Mutations in a minibinder designed against a GntR family regulator

The target is a bacterial regulatory protein of the GntR family, from Bacillota.

Target sequence: MFFIDTLSEVPIYTQICNGIIKEIAEGNLKNGDELPSVRQLAKDFGINPMTVNKAYGILKSENIIEIDRRIGSIVYVRCTKKILKT

Starting binder sequence: PTLEEEALAVAKEMAKRLDERDESMRHIPVVLTLRGFRFEFRAVGNAIYMEVKLPKSISKRRLRLAKRITRLISEAILREYGMKVFAQIIIQ

Predicted structure:
Amino acid sequence: MFFIDTLSEVPIYTQICNGIIKEIAEGNLKNGDELPSVRQLAKDFGINPMTVNKAYGILKSENIIEIDRRIGSIVYVRCTKKILKT
Amino acid sequence: PTLEEEALAVAKEMAKRLDERDESMRHIPVVLTLRGFRFEFRAVGNAIYMEVKLPKSISKRRLRLAKRITRLISEAILREYGMKVFAQIIIQ
């Protein structure tokens, strides 16, 4: 799990993104794993839900998570291409 | 070579080593060194997670250099490969 630092120069939504992507990169979160809801994570950190929503939106836009109102937020990483193009 | 050129070289070597890997190796970071800093890279979806661990005793000047290198590598990866970098400097 990761912590946030409200005194850091790093924006809180960036800290949330980095924390989640680090857990995925290290194998602590895997495809199909549920993330806390926006509301629940905001409550756990004592922060505005809109800040969490921004972080989850960035992760969705980078194909790292999927967000569904019925089933919540789920780790859904797709590795779709080689980095080096020929 | 300039620092920008070194950062580009790191980005290119990172891409080469990540592309050589199969799925079973995805949790093992690619580790590359620049100016005495060890940078770890992992592919996560269409993005790169990059991490550098620094001692608490690090000088302000060295920390500024680490931050600049981190930015230059991230910019090189984005420019060369169109990939967003999630970068984290960890002070320990």
């Amino acid at each position: 799990m990761f912590f946030i630092d409200t005194l850091s120069e790093v924006p809180i939504y960036t800290q949330i993104c980095n924390g989640i992507i680090k857990e995925i990169a290290e194998g602590n979160l895997k495809n199909g794993d549920e993330l806390p809801s926006v509301r629940q994570l905001a409550k756990d950190f004592g922060i505005n839900p809109m800040t969490v929503n921004k972080a989850y939106g960035i992760l969705k836009s980078e194909n790292i998570i999927e967000i569904d109102r019925r089933i919540g937020s789920i780790v859904y990483v797709r590795c779709t291409k080689k980095i080096l193009k020929t | 070579p300039t620092l920008e050129e070194e950062a580009l070289a790191v980005a290119k070597e990172m891409a080469k080593r990540l592309d050589e890997r199969d799925e079973s190796m995805r949790h093992i970071p690619v580790v590359l060194t620049l100016r005495g800093f060890r940078f770890e890279f992992r592919a996560v979806g269409n993005a790169i997670y990059m991490e550098v661990k620094l001692p608490k005793s690090i000088s302000k000047r060295r920390l500024r250099l680490a931050k600049r290198i981190t930015r230059l590598i991230s910019e090189a990866i984005l420019r060369e490969y169109g990939m967003k970098v999630f970068a984290q400097i960890i002070i320990q």

The structures and binding effects described here, however plausible, are computed rather than measured.

1. After Q88N, binding to the target is predicted to be about the same. The glutamine, on the binder's fourth strand, only grazes target N18 and K22, whereas the shorter asparagine rests against N18. Elsewhere, binder N46 gains contact with target E62 and N63, while binder V44 and Y49 lose target A25. These shifts may offset one another, and the starting design is retained.

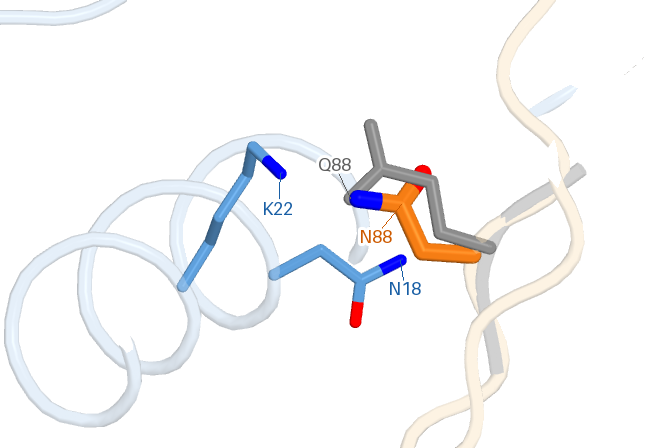
Q88N near target N18 and K22, with the old side chain gray, the new one orange and target residues blue. In every panel, a dashed line is a polar contact in that particular model; the text follows the consensus of the predictions, so the two can differ.

2. Mutant M83W shows no real change in computed affinity. The methionine, in a binder loop, lies against target I83. Tryptophan keeps that contact and also reaches target K81, but the added bulk brings no evident benefit and is not kept.

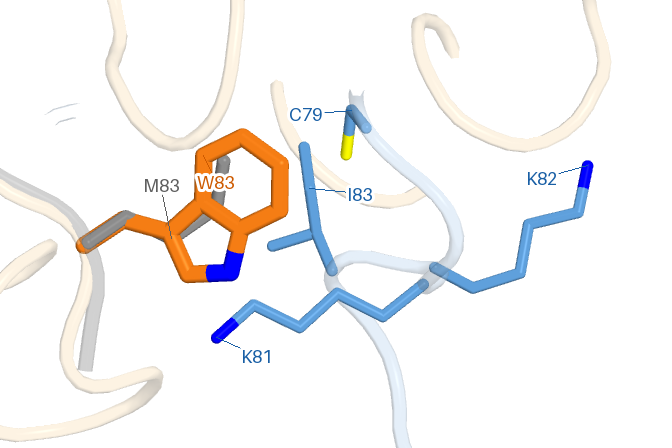
M83W with target C79, K81, K82 and I83.

3. Next to the best design so far, mutant F86Y is expected to bind about equally well. On the fourth strand, binder F86 sits among target C17, I21, I58, L59, E62 and I64, a largely hydrophobic patch. Tyrosine, with its polar hydroxyl, holds only C17 and I21. The contacts do not explain why this loss costs so little. Phenylalanine stays.

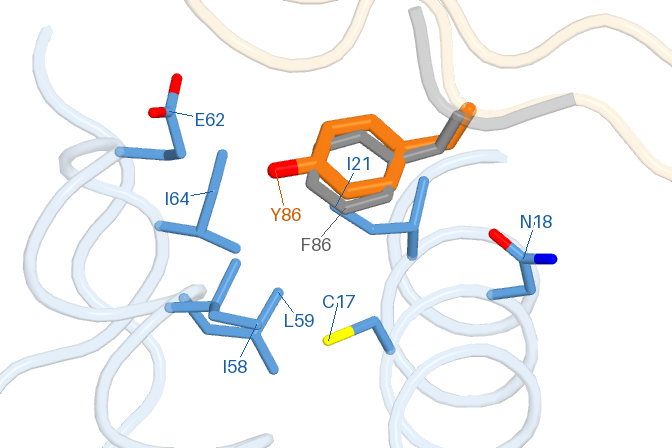
F86Y with target C17, N18, I21, I58, L59, E62 and I64.

4. Versus the best design so far, N46V is predicted to bind better. The asparagine, in the loop after the binder's second strand, hydrogen bonds to target T80. Valine cannot make this bond and merely brushes target E62, N63 and T80, while binder V44 and F86 both lose target I64. The gain has no clear source in these contacts, but the mutant becomes the best design so far.

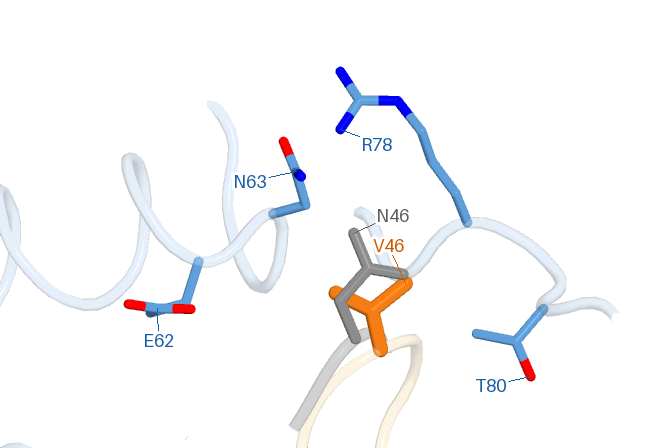
N46V with target E62, N63, R78 and T80.

5. The modelled effect of A15M, E20Q, H27V and K84Y together is to weaken binding greatly. In the binder's first helix, A15 touches target I83 and L84, but methionine keeps only L84; position 20 has no lasting contact in either form. Loop position 27 stays at the fringe of target A25 to G27, and strand position 84 still meets target E62. Binder L18 also loses target I83, and binder D19 loses its backbone hydrogen bond to target K82. A loosened hold on the target's C-terminal loop is a plausible cause, though no single mutation can be blamed. All four are discarded.

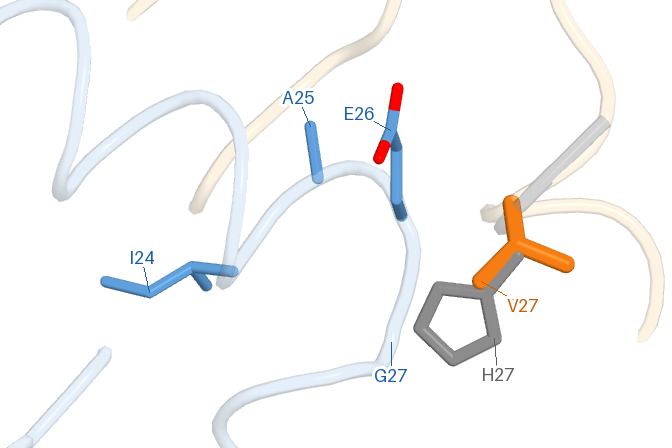
H27V with target I24, A25, E26 and G27.

6. Predicted binding after Y49Q is essentially unchanged. On the binder's third strand, tyrosine and glutamine both lie against I21, K22 and A25 of a target helix. The ring therefore seems dispensable when another long side chain covers the same surface. The mutation is not adopted.

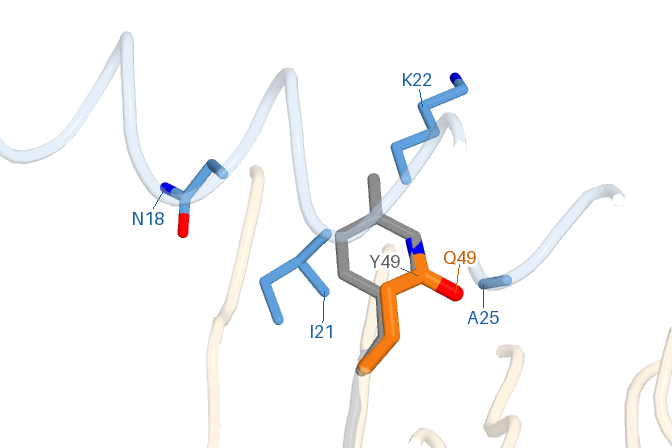
Y49Q with target N18, I21, K22 and A25.

7. Mutant A87G gives no appreciable change in predicted affinity. This fourth-strand position hydrogen bonds to target N18 through its backbone, which glycine does just as alanine does. The methyl group appears to contribute little, and the best design so far stands.

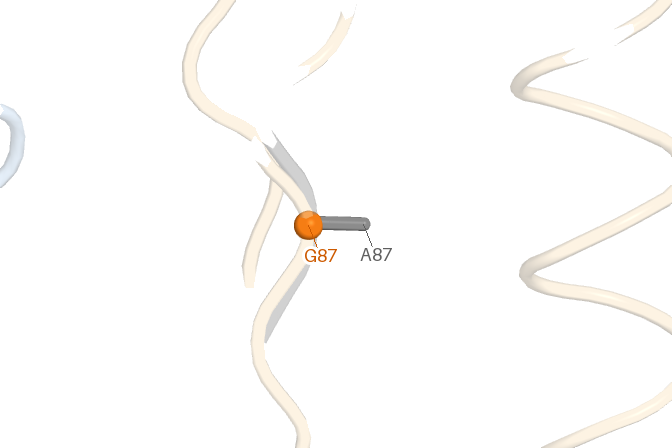
A87G, with no target residue close enough to be drawn.

8. Compared with the best design so far, mutant R42Y binds better in the prediction. The arginine on the binder's second strand touches target A25, and tyrosine covers both A25 and E26. Binder H27 also gains contact with target E26 and a hydrogen bond to the backbone of target G27. A flat ring probably fits this end of the target helix better than a flexible, charged chain. Y42 is carried forward alongside V46.

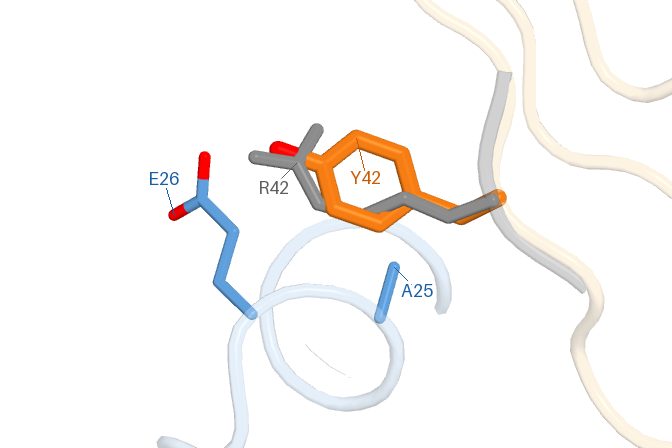
R42Y with target A25 and E26.

9. Against the best design so far, A87S is expected to bind about as well. Serine preserves the backbone hydrogen bond to target N18, and its hydroxyl finds no target partner. As with glycine, the main chain seems to be what matters. Alanine is retained.

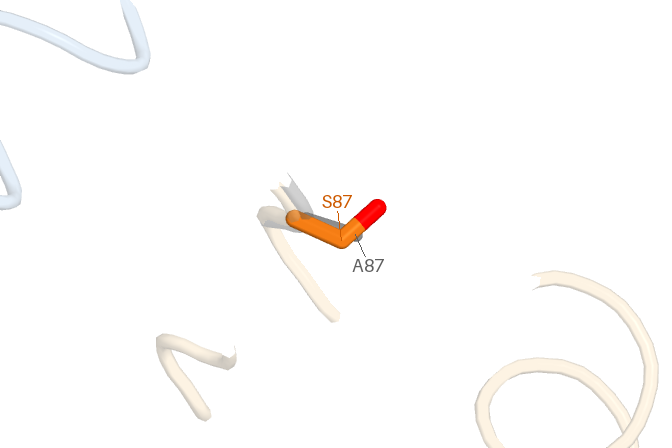
A87S, with no target residue near enough to be shown.

10. M83L leaves modelled binding much as it is. Leucine takes over the methionine's contact between the binder loop and target I83. Together with the tryptophan mutant, this suggests that hydrophobic side chains of quite different shapes serve here. Methionine remains.

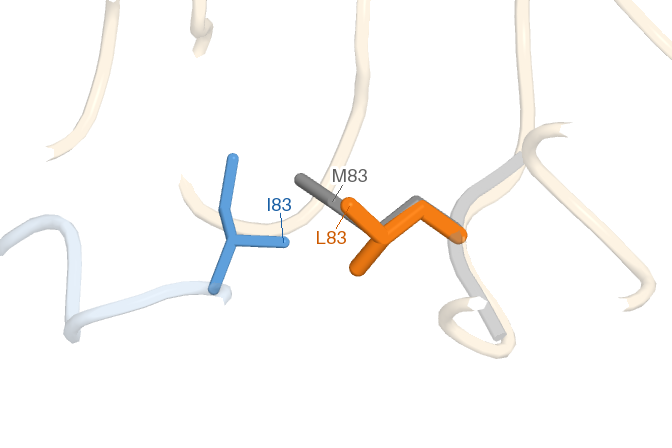
M83L with target I83.

11. Binding after V44A is predicted to fall. The valine on the binder's second strand packs against target I21, I24 and A25, and alanine no longer reaches I21. Binder F86 also loses target I58. Removing the two methyl groups probably leaves this hydrophobic surface underfilled, so valine is kept.

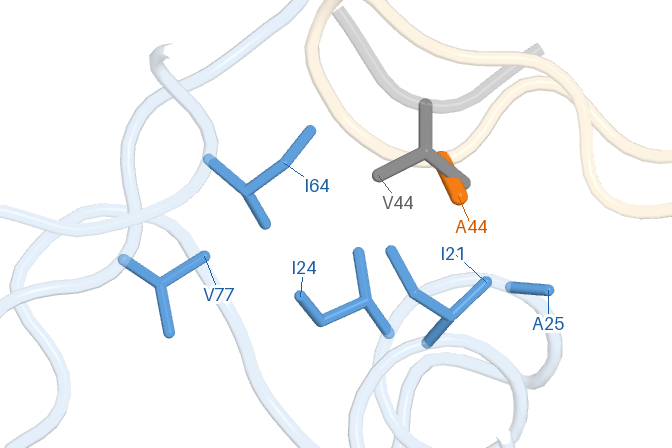
V44A with target I21, I24, A25, I64 and V77.

12. For mutant Y42F, computed affinity is about the same. Phenylalanine covers target A25 and E26 as tyrosine does, which suggests that the earlier gain at this strand position comes from the ring and not its hydroxyl. Y42 stays.

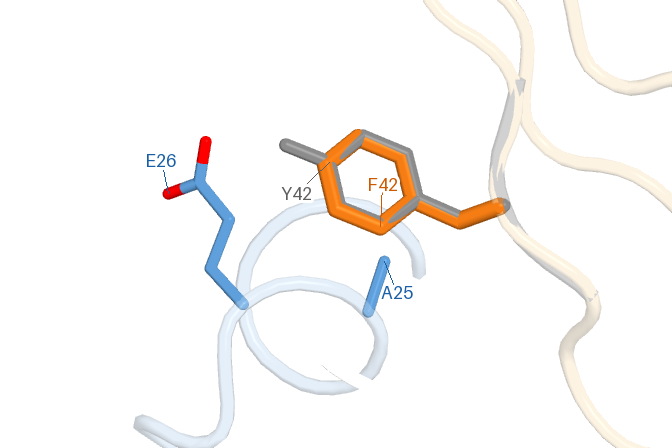
Y42F with target A25 and E26.

13. Next to the best design so far, the mutant combining R21Q, V46N, R68E and Q88N is predicted to bind better. Binder positions 21, in a loop, and 68, in the second helix, make no persistent target contact before or after, and position 88 still rests on target N18. Where V46 grazes target E62, the restored asparagine lies against target K81 and hydrogen bonds to its backbone. Binder E23 newly meets target C79 and bonds to the T80 backbone, and binder R26 settles against T80, although binder D19 and H27 lose hydrogen bonds. Closer engagement of the target's C-terminal loop may explain the gain. No one mutation can be credited, particularly as Q88N alone is neutral and valine is preferred at position 46 in the starting design. All four are carried forward.

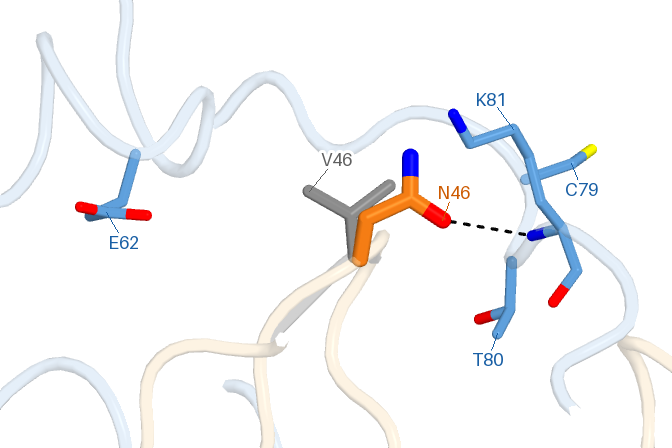
V46N with target E62, C79, T80 and K81.

14. Versus the best design so far, the combination of A15V, L18F, H27R and Y81V is expected to bind worse. In the binder's first helix, V15 only skims target L84 where alanine meets both I83 and L84, and F18 shifts from target I83 to L84. In the second helix, V81 gives up most of the tyrosine's contact with that pair. Loop residue R27 trades target E26 for G27 and a hydrogen bond to the I24 backbone. Binder D19 loses target K82 and I83, while binder N46 gains bonds to target T80. Poorer enclosure of target I83 and L84 is a likely cause, though the individual effects cannot be separated. The set is dropped.

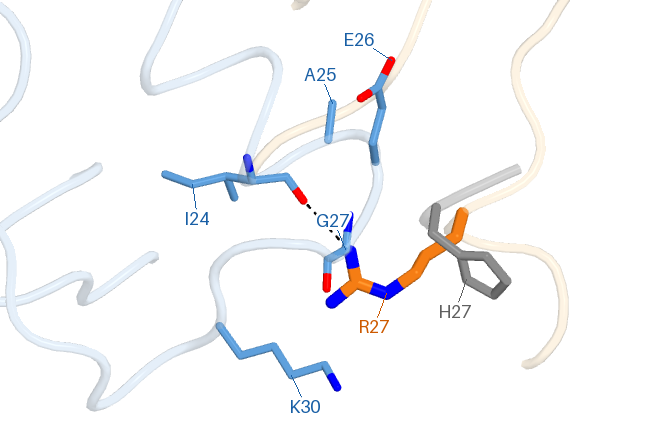
H27R with target I24, A25, E26, G27 and K30.

15. The predicted effect of E51M is to weaken binding sharply. The glutamate on the binder's third strand forms a salt bridge with target K22, while lying near the like-charged target E26. Methionine still touches K22 but cannot pair with its charge, and binder E23 and R26 lose their hold around target C79 and T80. The salt bridge appears to be worth more than relief from the nearby repulsion, and E51 is retained.

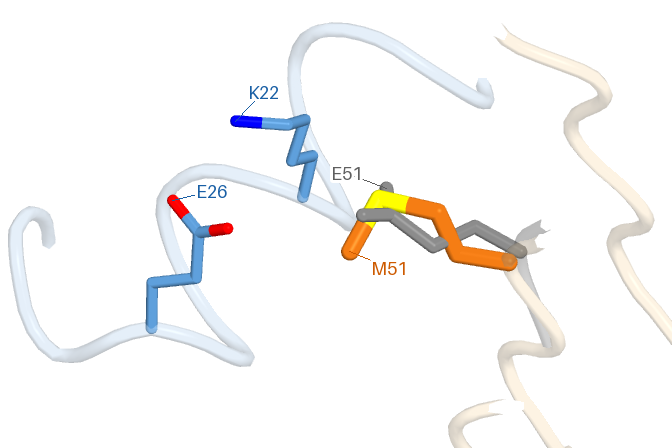
E51M with target K22 and E26.

16. After F86I, modelled binding is greatly reduced. The binder's phenylalanine spans target C17, I21, I58, L59 and E62, but isoleucine reaches only I21, and several binder contacts with target T80 disappear. Tyrosine also sheds much of this patch without penalty, so lost coverage alone is an incomplete explanation. An aromatic ring, able to reach target C17 as well as I21, may be the common requirement. F86 is kept.

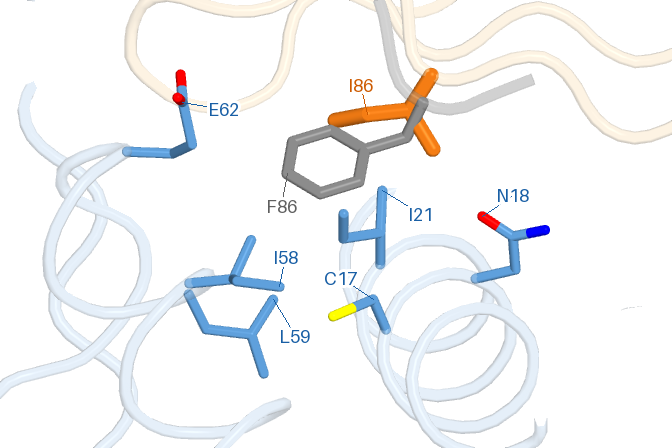
F86I with target C17, N18, I21, I58, L59 and E62.

17. Mutant N88R shows a loss in predicted affinity. The asparagine on the binder's fourth strand rests on target N18, whereas arginine abandons that contact and brings a positive charge close to target K22. Repulsion would account for the loss and fits the similar behavior of the two neutral amides here. The mutation is rejected.

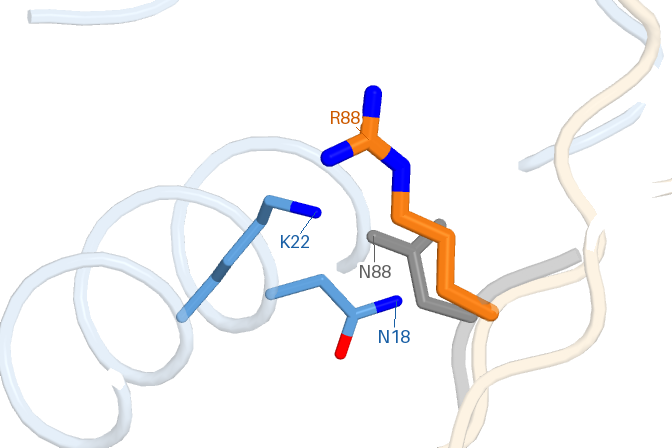
N88R with target N18 and K22.

The best design overall is mutant 13, which differs from the start by R21Q, R42Y, R68E and Q88N, position 46 having returned to asparagine. It is predicted to bind far better than the starting design, and its interface is modelled with confidence.

Final binder sequence: PTLEEEALAVAKEMAKRLDEQDESMRHIPVVLTLRGFRFEFYAVGNAIYMEVKLPKSISKRRLRLAKEITRLISEAILREYGMKVFANIIIQ

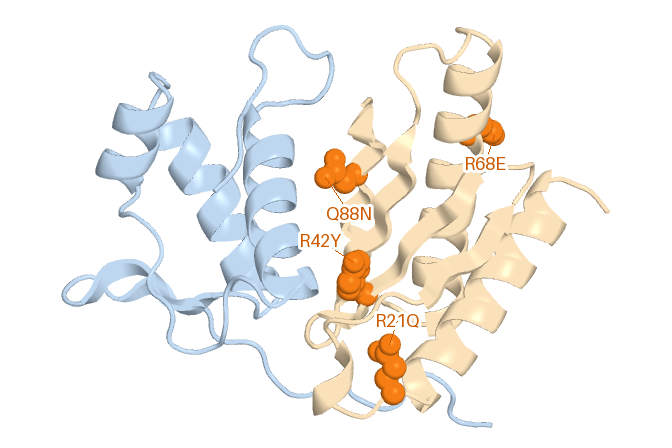
The final complex, with the target pale blue, the binder pale orange and side chains that differ from the start as orange spheres.

The predictions favor a binder that covers the target helix from C17 to E26 with its strands. They call for an aromatic residue at binder position 86, against target C17 and I21, valine rather than alanine at 44, and an aromatic ring at 42, over target A25 and E26. Target K22 is best served by glutamate at binder position 51 and a neutral amide at 88. The target's C-terminal loop appears to be a second anchor, with binder A15, L18, D19 and Y81 around target I83 and L84, and binder E23, R26 and N46 along target C79 to K81, although the evidence here comes mostly from combined mutations. Binder positions 49, 83 and 87 tolerate the substitutions tried, and the preference at 46 may depend on context. The predictions argue against losing the salt bridge to target K22, placing arginine beside it, shrinking the side chains at binder positions 44 and 86, or disturbing the packing around target I83 and L84.